Side-chain swaps in an antibody Fv against bacterial PqqD

This site on the pyrroloquinoline quinone biosynthesis protein PqqD mixes nonpolar and charged side chains, many of them acidic. A binder has to cover the greasy surface without stripping water from charges it cannot pair. All structures and binding changes described here are computed, and none has been checked by experiment.

Target sequence: MEPTDLKDLTFSKKEDFVTREIAGETIIVPIRKQAGDLESIYTLNELGTTIWGMIDGKTKVSKIIEAIHENYNTSRENAARDVVEFLQSLEEARLIQSSK

Starting Fv: VH: EVQLVESGGGLVQPGGSLRLSCAASGFKFFLYSMNWVRQAPGKGLEWVGEITVSVFDYTTHYAESVKGRFTISRDDSKNSLYLQMNSLKTEDTAVYYCARFVYNSNFNLDLPPIRDPWGQGTTVTVSS VL: DIVMTQTPLSLSVTPGQPASISCKSSQSLVDSDGNTKLNWVLQKPGQSPQRLIYEASNRDSGVPDRFSGSGSGTDFTLKISRVEAEDVGVYYCMQLYGNVTFGQGTKLEIK

Predicted starting complex, target first:
């Protein structure tokens, strides 16, 4: 049974990137395979780096939200908003894929 | 490529009902809140309402002018957004757009901007 | 609901000249994260609306740099440094702080 509810989905990182963590922040560099590939370098602040580390194909979105709520001085509603908005940004940049 | 395509518009009498659809493609529809916006002939844009994602229990919000008469729903398995319009009035005559508005600015993320696609619109005419 | 007031409602501009559109909100559009929930949207004749500016001052991808947005809190301005024929249409400010609302629109024409 595949989950169809966002809170029950997991996400994984796409493989076309290399990452480097520097001082609690993350730099994501696309691996260029052909002319016309994206040349953007993405940077993640401390919160983004924490969420990125939980995008591992195993951790449900609901658990990511709970972890952010517990580890940051923020309401559950704000944590949910931040996680969902981050996933939207990563999807738009084509950095993640949804679970199987 | 990201696309939103509305359908289901037409001519309807006052007091009637109509259901609009919006087919989404090219993005992970289930991640995004979705909106309906309308534009009466010769007038400006008017927000109709929104529906959130499953994390927020698909909560809906409506403009006061349509509250109680219109219902927004979505089917994430079909990448589809719906607008059920009941008790239609002549002032509901408009082009209806579906749109994705993203609130991707939060306190700790430095990512490239997310696009806000709009559909091409579908025309609803409420007339005797 | 947050009221958005645009001025002027109509603007006729000689090609190559600047244009400026003002938008005022009935309350601050700055959220708890410090983000300004104000976008500018253009509807060209016969087309669907399209976003030009997000978060008051950031140009969307593909928007010419002759467009600039400024302002904070409740007072916002969209400027076009040199109007071109392709800029014709209706410009709306749009707030996303609460339930979405739009300004009345400013129709830009070439004279």
């Amino acid at each position: 049974m595949e989950p169809t509810d966002l809170k029950d989905l997991t996400f994984s990182k796409k493989e076309d990137f290399v990452t480097r963590e520097i001082a609690g922040e993350t730099i994501i560099v696309p691996i260029r395979k052909q002319a016309g590939d994206l040349e953007s370098i993405y940077t993640l602040n401390e919160l983004g780096t924490t969420i990125w580390g939980m995008i591992d194909g195993k951790t449900k979105v609901s658990k990511i939200i709970e972890a952010i709520h517990e580890n940051y001085n923020t309401s559950r509603e704000n944590a949910a908003r931040d996680v969902v908005e981050f996933l939207q940004s990563l999807e738009e940049a084509r950095l993640i894929q949804s679970s199987k | 490529e990201v696309q939103l395509v509305e359908s289901g518009g037409g001519l309807v009498q006052p007091g009637g009902s109509l259901r609009l659809s919006c087919a989404a493609s090219g993005f992970k529809f289930f991640l995004y809140s979705m909106n309906w916006v309308r534009q009466a002939p010769g007038k400006g844009l008017e927000w109709v309402g929104e529906i959130t994602v499953s994390v927020f229990d698909y909560t809906t919000h409506y403009a006061e002018s349509v509250k109680g008469r219109f219902t927004i729903s979505r089917d994430d398995s079909k990448n589809s957004l719906y607008l059920q319009m009941n008790s239609l009035k002549t002032e509901d005559t408009a082009v209806y757009y579906c749109a994705r508005f993203v609130y991707n600015s939060n306190f700790n993320l430095d990512l490239p901007p997310i696009r806000d696609p709009w559909g091409q619109g579908t025309t609803v005419t409420v007339s005797s | 609901d947050i009221v958005m007031t645009q001025t002027p409602l109509s603007l006729s501009v000689t090609p190559g000249q600047p244009a400026s559109i003002s938008c005022k909100s009935s309350q601050s559009l700055v959220d708890s994260d410090g983000n300004t929930k104000l976008n500018w949207v253009l509807q060209k004749p016969g087309q669907s609306p399209q976003r030009l500016i997000y978060e008051a001052s950031n140009r969307d991808s593909g928007v010419p740099d002759r467009f600039s947005g400024s302002g904070s809190g409740t007072d916002f301005t969209l400027k076009i440094s040199r109007v071109e024929a392709e800029d014709v249409g209706v410009y709306y400010c749009m707030q996303l702080y609460g339930n979405v609302t739009f300004g009345q629109g400013t129709k830009l024409e070439i004279k």

Numbering is sequential along each chain. Binder residues are marked VH or VL, and unmarked residues belong to the target. Each mutant is made from and compared with the template, the best design up to that point.

1. VL Asp33→Gln alters a CDR-L1 residue that forms a salt bridge with Arg81 but lies near the like charge of Asp82. The swap is predicted to leave the Fv an equally good binder. The glutamine hydrogen-bonds to Asp82, and this, with the relief of repulsion, may offset the lost bridge. The template is unchanged.

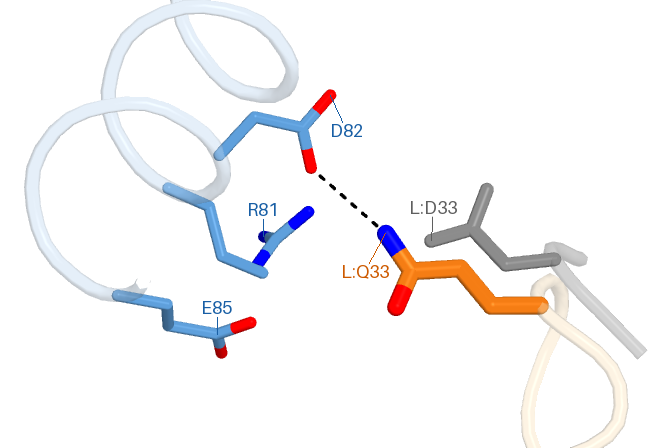
VL Asp33→Gln, with the old side chain in gray, the new one in orange, and target Arg81, Asp82 and Glu85 in blue. These views use one predicted model apiece and draw its polar contacts as dashes; only those that persist from model to model count as bonds in the text.

2. VH Arg100→Trp replaces a CDR-H3 residue salt-bridged to Glu92. The prediction classes it as strongly affinity-reducing. The mutant cannot be placed reliably on the target, plausibly because a bulky, neutral indole cannot balance the carboxylate.

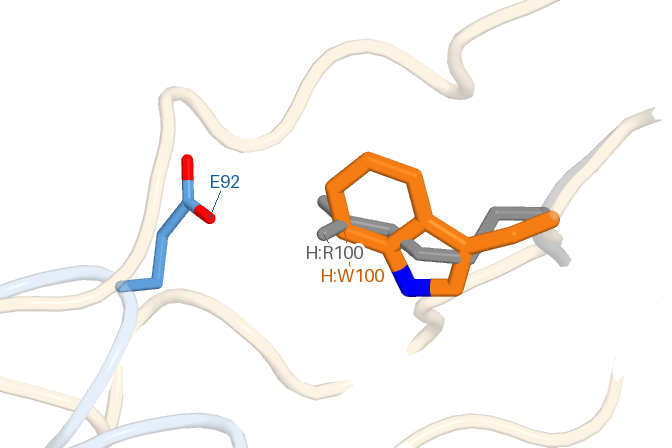
VH Arg100→Trp laid onto the template's pose, beside target Glu92.

3. VH Val53→Pro changes a CDR-H2 residue resting against Leu6. The computed verdict is that it greatly destabilizes binding. No dependable binding mode emerges. Proline restricts the backbone and removes an amide hydrogen, which may distort the loop.

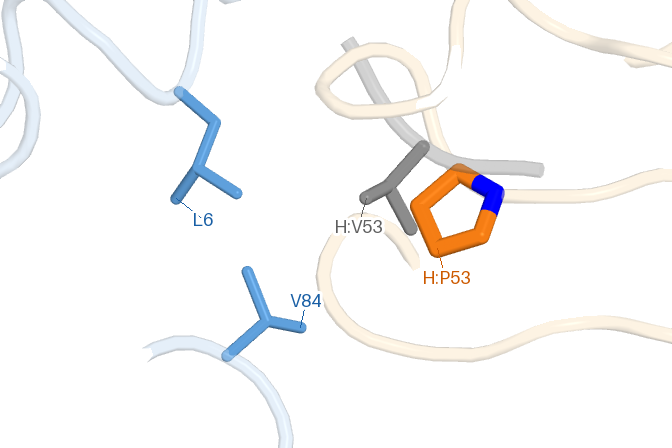
VH Val53→Pro with target Leu6 and Val84.

4. VH Ser54→Thr modifies a CDR-H2 residue that touches Asp5 and hydrogen-bonds to it and to the Leu6 backbone. It is expected to leave affinity intact. Threonine makes the same contacts, so the shared hydroxyl is probably what matters. The template keeps serine.

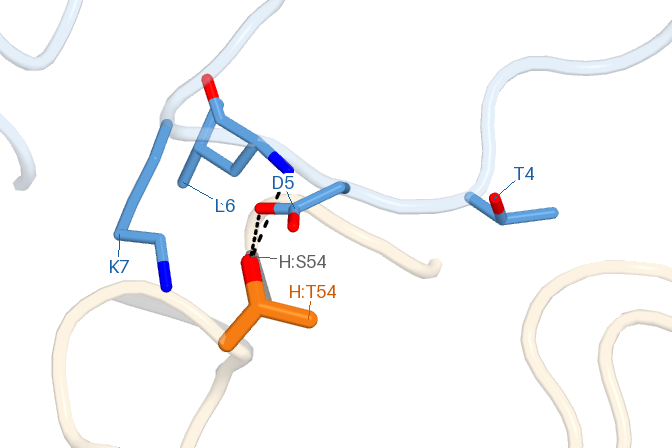
VH Ser54→Thr with target Thr4, Asp5, Leu6 and Lys7.

5. VH Phe56→Tyr adds a hydroxyl to a CDR-H2 ring lying against Ala80, Arg81 and Val84. In the model it appears to impair binding. The ring now only grazes these residues, although VH Asp76 gains contact with Thr4. The longer, polar-tipped side chain may sit poorly on this helix.

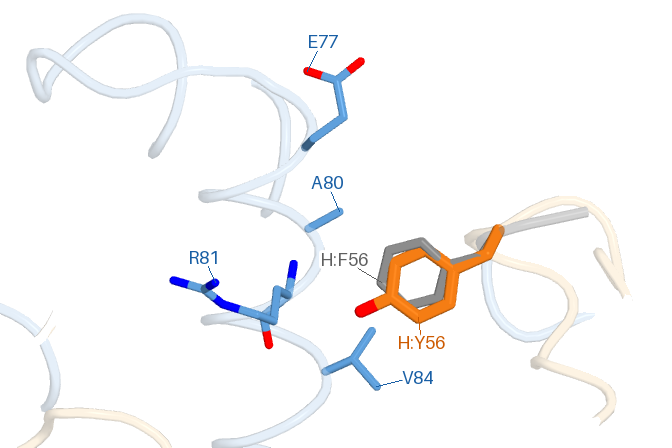
VH Phe56→Tyr with target Glu77, Ala80, Arg81 and Val84.

6. VH Val55→Glu changes a CDR-H2 residue nestled among Leu6, Lys7, Ile65 and Val84. The swap is predicted to leave the Fv a far weaker binder. Its new contacts are uncertain, but burying a carboxylate in this largely nonpolar patch is likely to be costly.

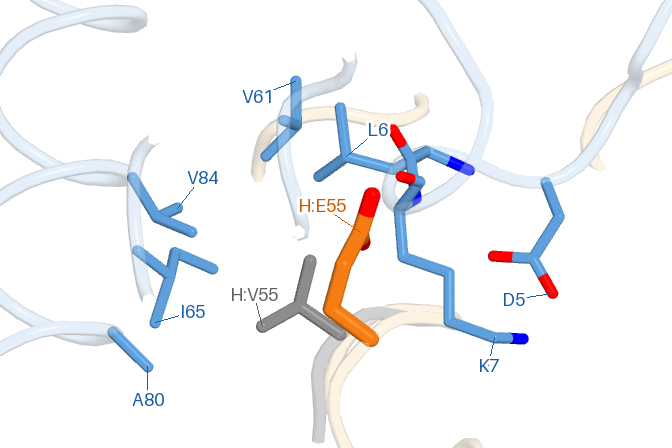
VH Val55→Glu laid onto the template's pose, among target Leu6, Lys7, Ile65 and Val84.

7. VH Val53→Trp puts a large aromatic in place of the valine touching Leu6. It is computed to be strongly affinity-reducing, and the complex has no trustworthy geometry. Taken with the proline mutant, this suggests a need for a compact side chain on an ordinary backbone.

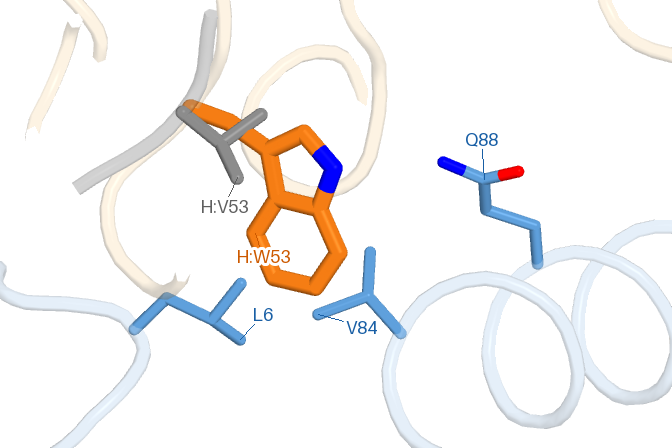
VH Val53→Trp laid onto the template's pose, with target Leu6, Val84 and Gln88.

8. VH Ser54→Lys replaces the hydrogen-bonding partner of Asp5 and the Leu6 backbone. The predicted verdict is a large destabilization of binding, with no well-defined bound arrangement. Despite the nearby acid, lysine is probably too long to reproduce the short-range bonds of serine or threonine.

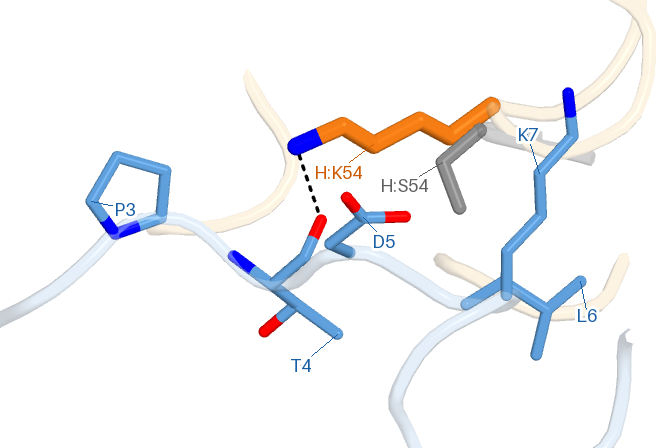
VH Ser54→Lys with target Pro3 through Lys7.

9. VH Asn108→Phe, still in the starting Fv, changes a CDR-H3 residue that touches Asn45. It is expected to raise affinity. The ring settles among Tyr42, Leu44, Phe86, Ser89 and Leu90, while VH Leu109 takes up contact with Asn45. Burial of nonpolar surface between strand and helix is the likely benefit. This mutant becomes the template.

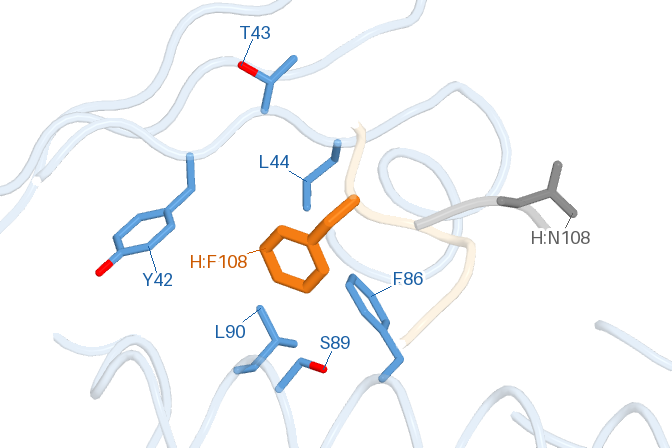
VH Asn108→Phe with target Tyr42, Leu44, Phe86, Ser89 and Leu90, the old binder laid onto the new pose.

10. VH Leu109→Gly removes the side chain of a CDR-H3 residue that lies along Thr43, Leu44 and Asn45 and shares a backbone hydrogen bond with Thr43. In the model it appears to improve binding. Glycine hardly meets the target, but its neighbors rearrange. VH Phe108 reaches Leu47 and bonds backbone to backbone with Asn45, while VH Phe107 changes its backbone bond to that residue. Hydrogen bonds from VH Asn106 to Asn45 and from VH Ser54 to Asp5 are lost. Added flexibility may let the loop seat better, and the swap is carried forward.

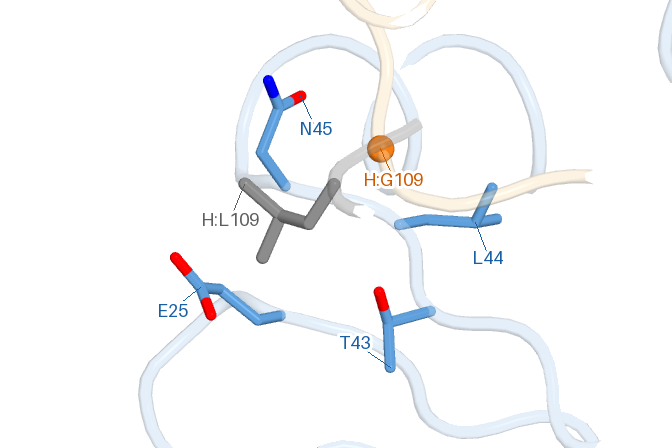
VH Leu109→Gly with target Glu25, Thr43, Leu44 and Asn45.

11. VH Phe108→Thr replaces the ring that now contacts Leu47, Gly48, Ile51, Asp82 and Phe86. The swap is predicted to leave the Fv a weaker binder. Threonine keeps the backbone bond to Asn45, and VH Ser54 regains its bond to Asp5, but Ile51 and Asp82 fall out of reach. Like the original asparagine, it probably offers too little nonpolar bulk. Phenylalanine stays.

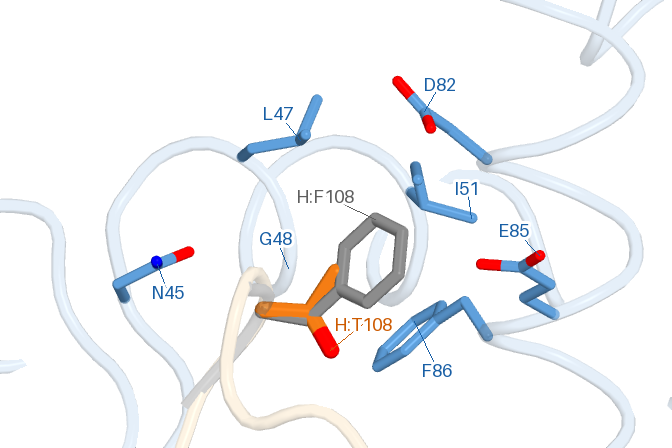
VH Phe108→Thr with target Asn45, Leu47, Gly48, Ile51, Asp82 and Phe86.

12. VH Phe107→Lys changes a CDR-H3 residue that leans on Leu47 and Asp82 and bonds through its backbone to Asn45. The prediction classes it as affinity-enhancing. Lysine preserves these contacts and adds a salt bridge to Asp82. That pairing seems to outweigh the lost contacts of VH Tyr103 with Glu85 and VH Phe108 with Gly48. The swap joins the template.

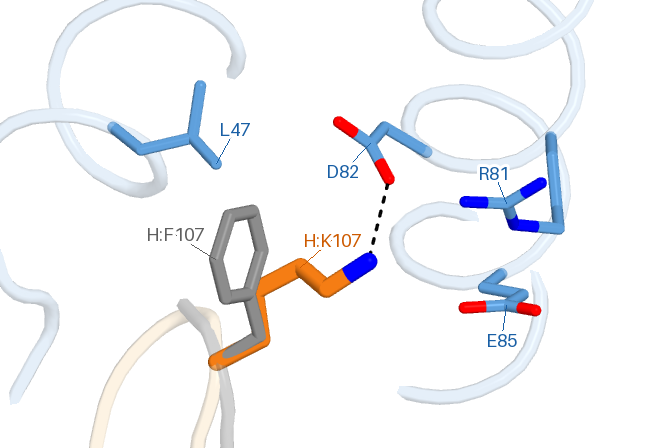
VH Phe107→Lys with target Leu47, Arg81, Asp82 and Glu85.

13. VH Phe30→Leu alters a CDR-H1 residue set against Leu6, Leu9 and Phe11. The computed verdict is that it stabilizes binding. Leucine touches Thr4, Leu6 and Leu9, and VH Leu31 takes over Phe11. VH Lys28 also gains a salt bridge with Glu2 and a hydrogen bond with Ser98. The smaller hydrophobe may let the whole loop fit more closely, and it is retained.

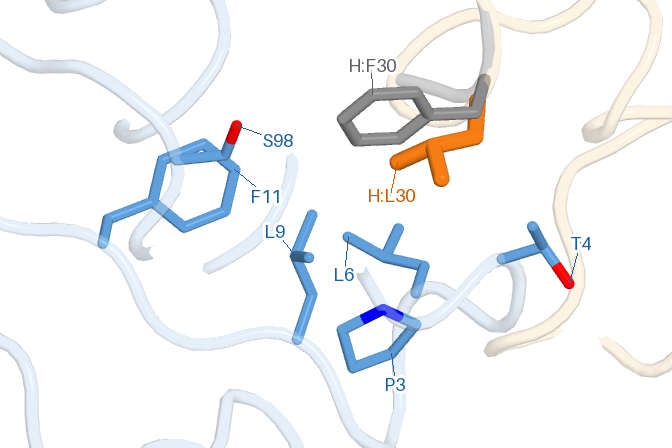
VH Phe30→Leu with target Thr4, Leu6, Leu9, Phe11 and Ser98.

14. VH Phe56→His exchanges the CDR-H2 ring, which in this template touches Ala80 and Arg81. It is expected to leave affinity about the same. Histidine holds those contacts, VH Asp57 gains a salt bridge with Lys7, and VH Tyr32 loses its bond to the Gln88 backbone. Given the tyrosine mutant, side-chain length may matter more here than polarity. The template keeps phenylalanine.

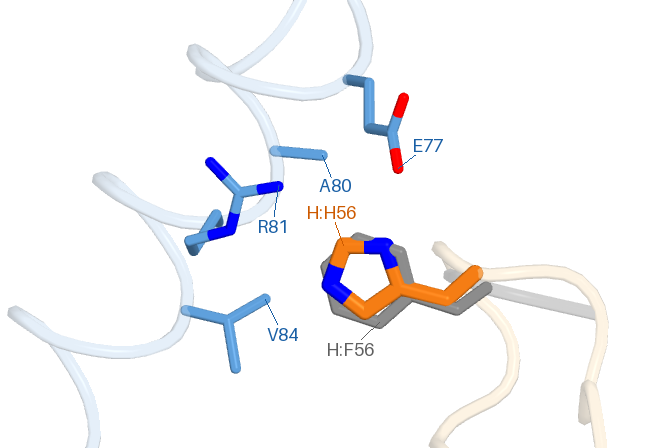
VH Phe56→His with target Glu77, Ala80, Arg81 and Val84.

15. VH Tyr58→Thr changes a CDR-H2 residue that just brushes Thr4. In the model it appears to impair binding. Threonine makes no persistent target contact, and CDR-H1 loosens: VH Lys28 no longer lies against Glu91, VH Leu31 leaves Leu6, and VH Tyr32 loses its bond to the Gln88 backbone. The position's own contacts do not explain the result, but the ring may support the neighboring loop. Tyrosine stays.

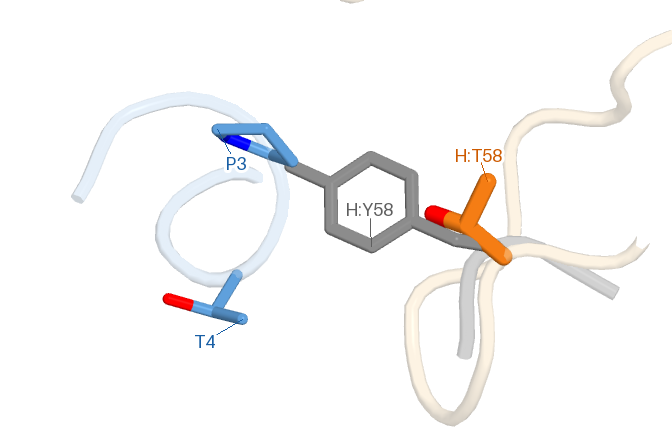
VH Tyr58→Thr with target Pro3 and Thr4.

16. VH Lys28→Thr shortens a CDR-H1 residue that pairs with Glu2, hydrogen-bonds to Ser98, and meets Glu91 through packing and a backbone bond. The swap is predicted to leave the Fv an equally good binder. Threonine keeps the backbone bond and adds another hydrogen bond to Glu91. The links to Glu2 and Ser98 go, as do the VH Leu31 contact with Glu91 and the VH Tyr32 bond to Gln88. The new bond may compensate, or links near the target's termini may be worth little. The template is unchanged.

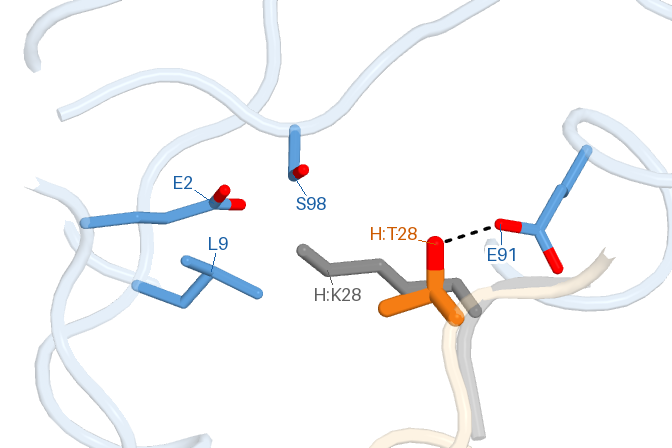
VH Lys28→Thr with target Glu2, Leu9, Glu91 and Ser98.

17. VH Tyr32→Arg replaces a CDR-H1 residue that lies on Gln88 and hydrogen-bonds to its backbone and to Glu91. It is expected to lower affinity sharply. Arginine still engages Gln88 and forms a salt bridge with Glu92, but gives up the Glu91 bond. VH Ile114 loses contact with Gln88 and Ser89, and VH Arg115 loses its packing against Glu92. The added cation probably displaces CDR-H3 from an acid that already has partners. The swap is not kept.

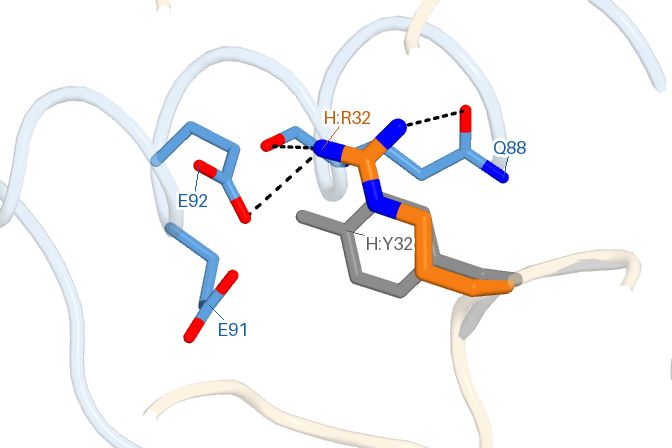
VH Tyr32→Arg with target Gln88, Glu91 and Glu92.

The highest-ranked design is mutant 13, carrying VH Phe30→Leu + VH Phe107→Lys + VH Asn108→Phe + VH Leu109→Gly. It is predicted to bind far better than the starting Fv, and its interface is modelled with confidence.

Final Fv: VH: EVQLVESGGGLVQPGGSLRLSCAASGFKFLLYSMNWVRQAPGKGLEWVGEITVSVFDYTTHYAESVKGRFTISRDDSKNSLYLQMNSLKTEDTAVYYCARFVYNSNKFGDLPPIRDPWGQGTTVTVSS VL: DIVMTQTPLSLSVTPGQPASISCKSSQSLVDSDGNTKLNWVLQKPGQSPQRLIYEASNRDSGVPDRFSGSGSGTDFTLKISRVEAEDVGVYYCMQLYGNVTFGQGTKLEIK

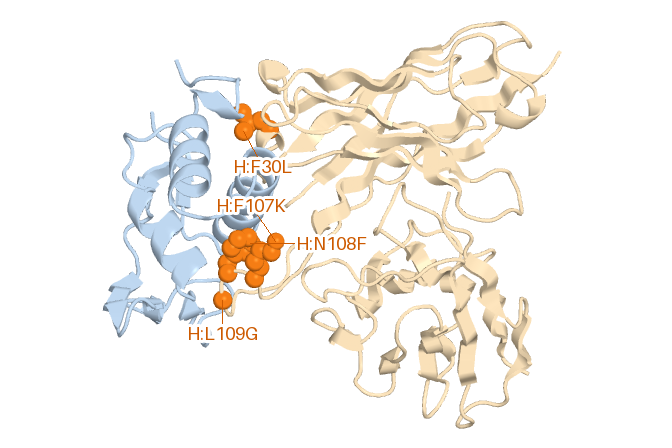
The final complex, with the target in pale blue, the binder in pale orange, and side chains that differ from the start as orange spheres.

The predictions favor an interface carried by the three VH loops. In CDR-H3 they favor a large hydrophobe at VH 108 against Leu47 and Phe86, a flexible glycine at VH 109, lysine at VH 107 to pair with Asp82, and arginine at VH 100 to pair with Glu92. In CDR-H1 they favor leucine over phenylalanine at VH 30 and tyrosine at VH 32, while VH 28 accepts lysine or threonine. In CDR-H2 they favor compact hydrophobes at VH 53 and VH 55 around Leu6, a small hydroxyl-bearing residue at VH 54, phenylalanine or histidine rather than tyrosine at VH 56, and tyrosine at VH 58 despite its slight contact.

They disfavor proline or great bulk at VH 53, an acid in the nonpolar patch at VH 55, tryptophan at VH 100, and small polar residues at VH 108. Nearby acids alone do not justify a cation, as VH 54 and VH 32 show. Added positive charge is favored where it gains a salt bridge while preserving the position's existing packing and hydrogen bonds.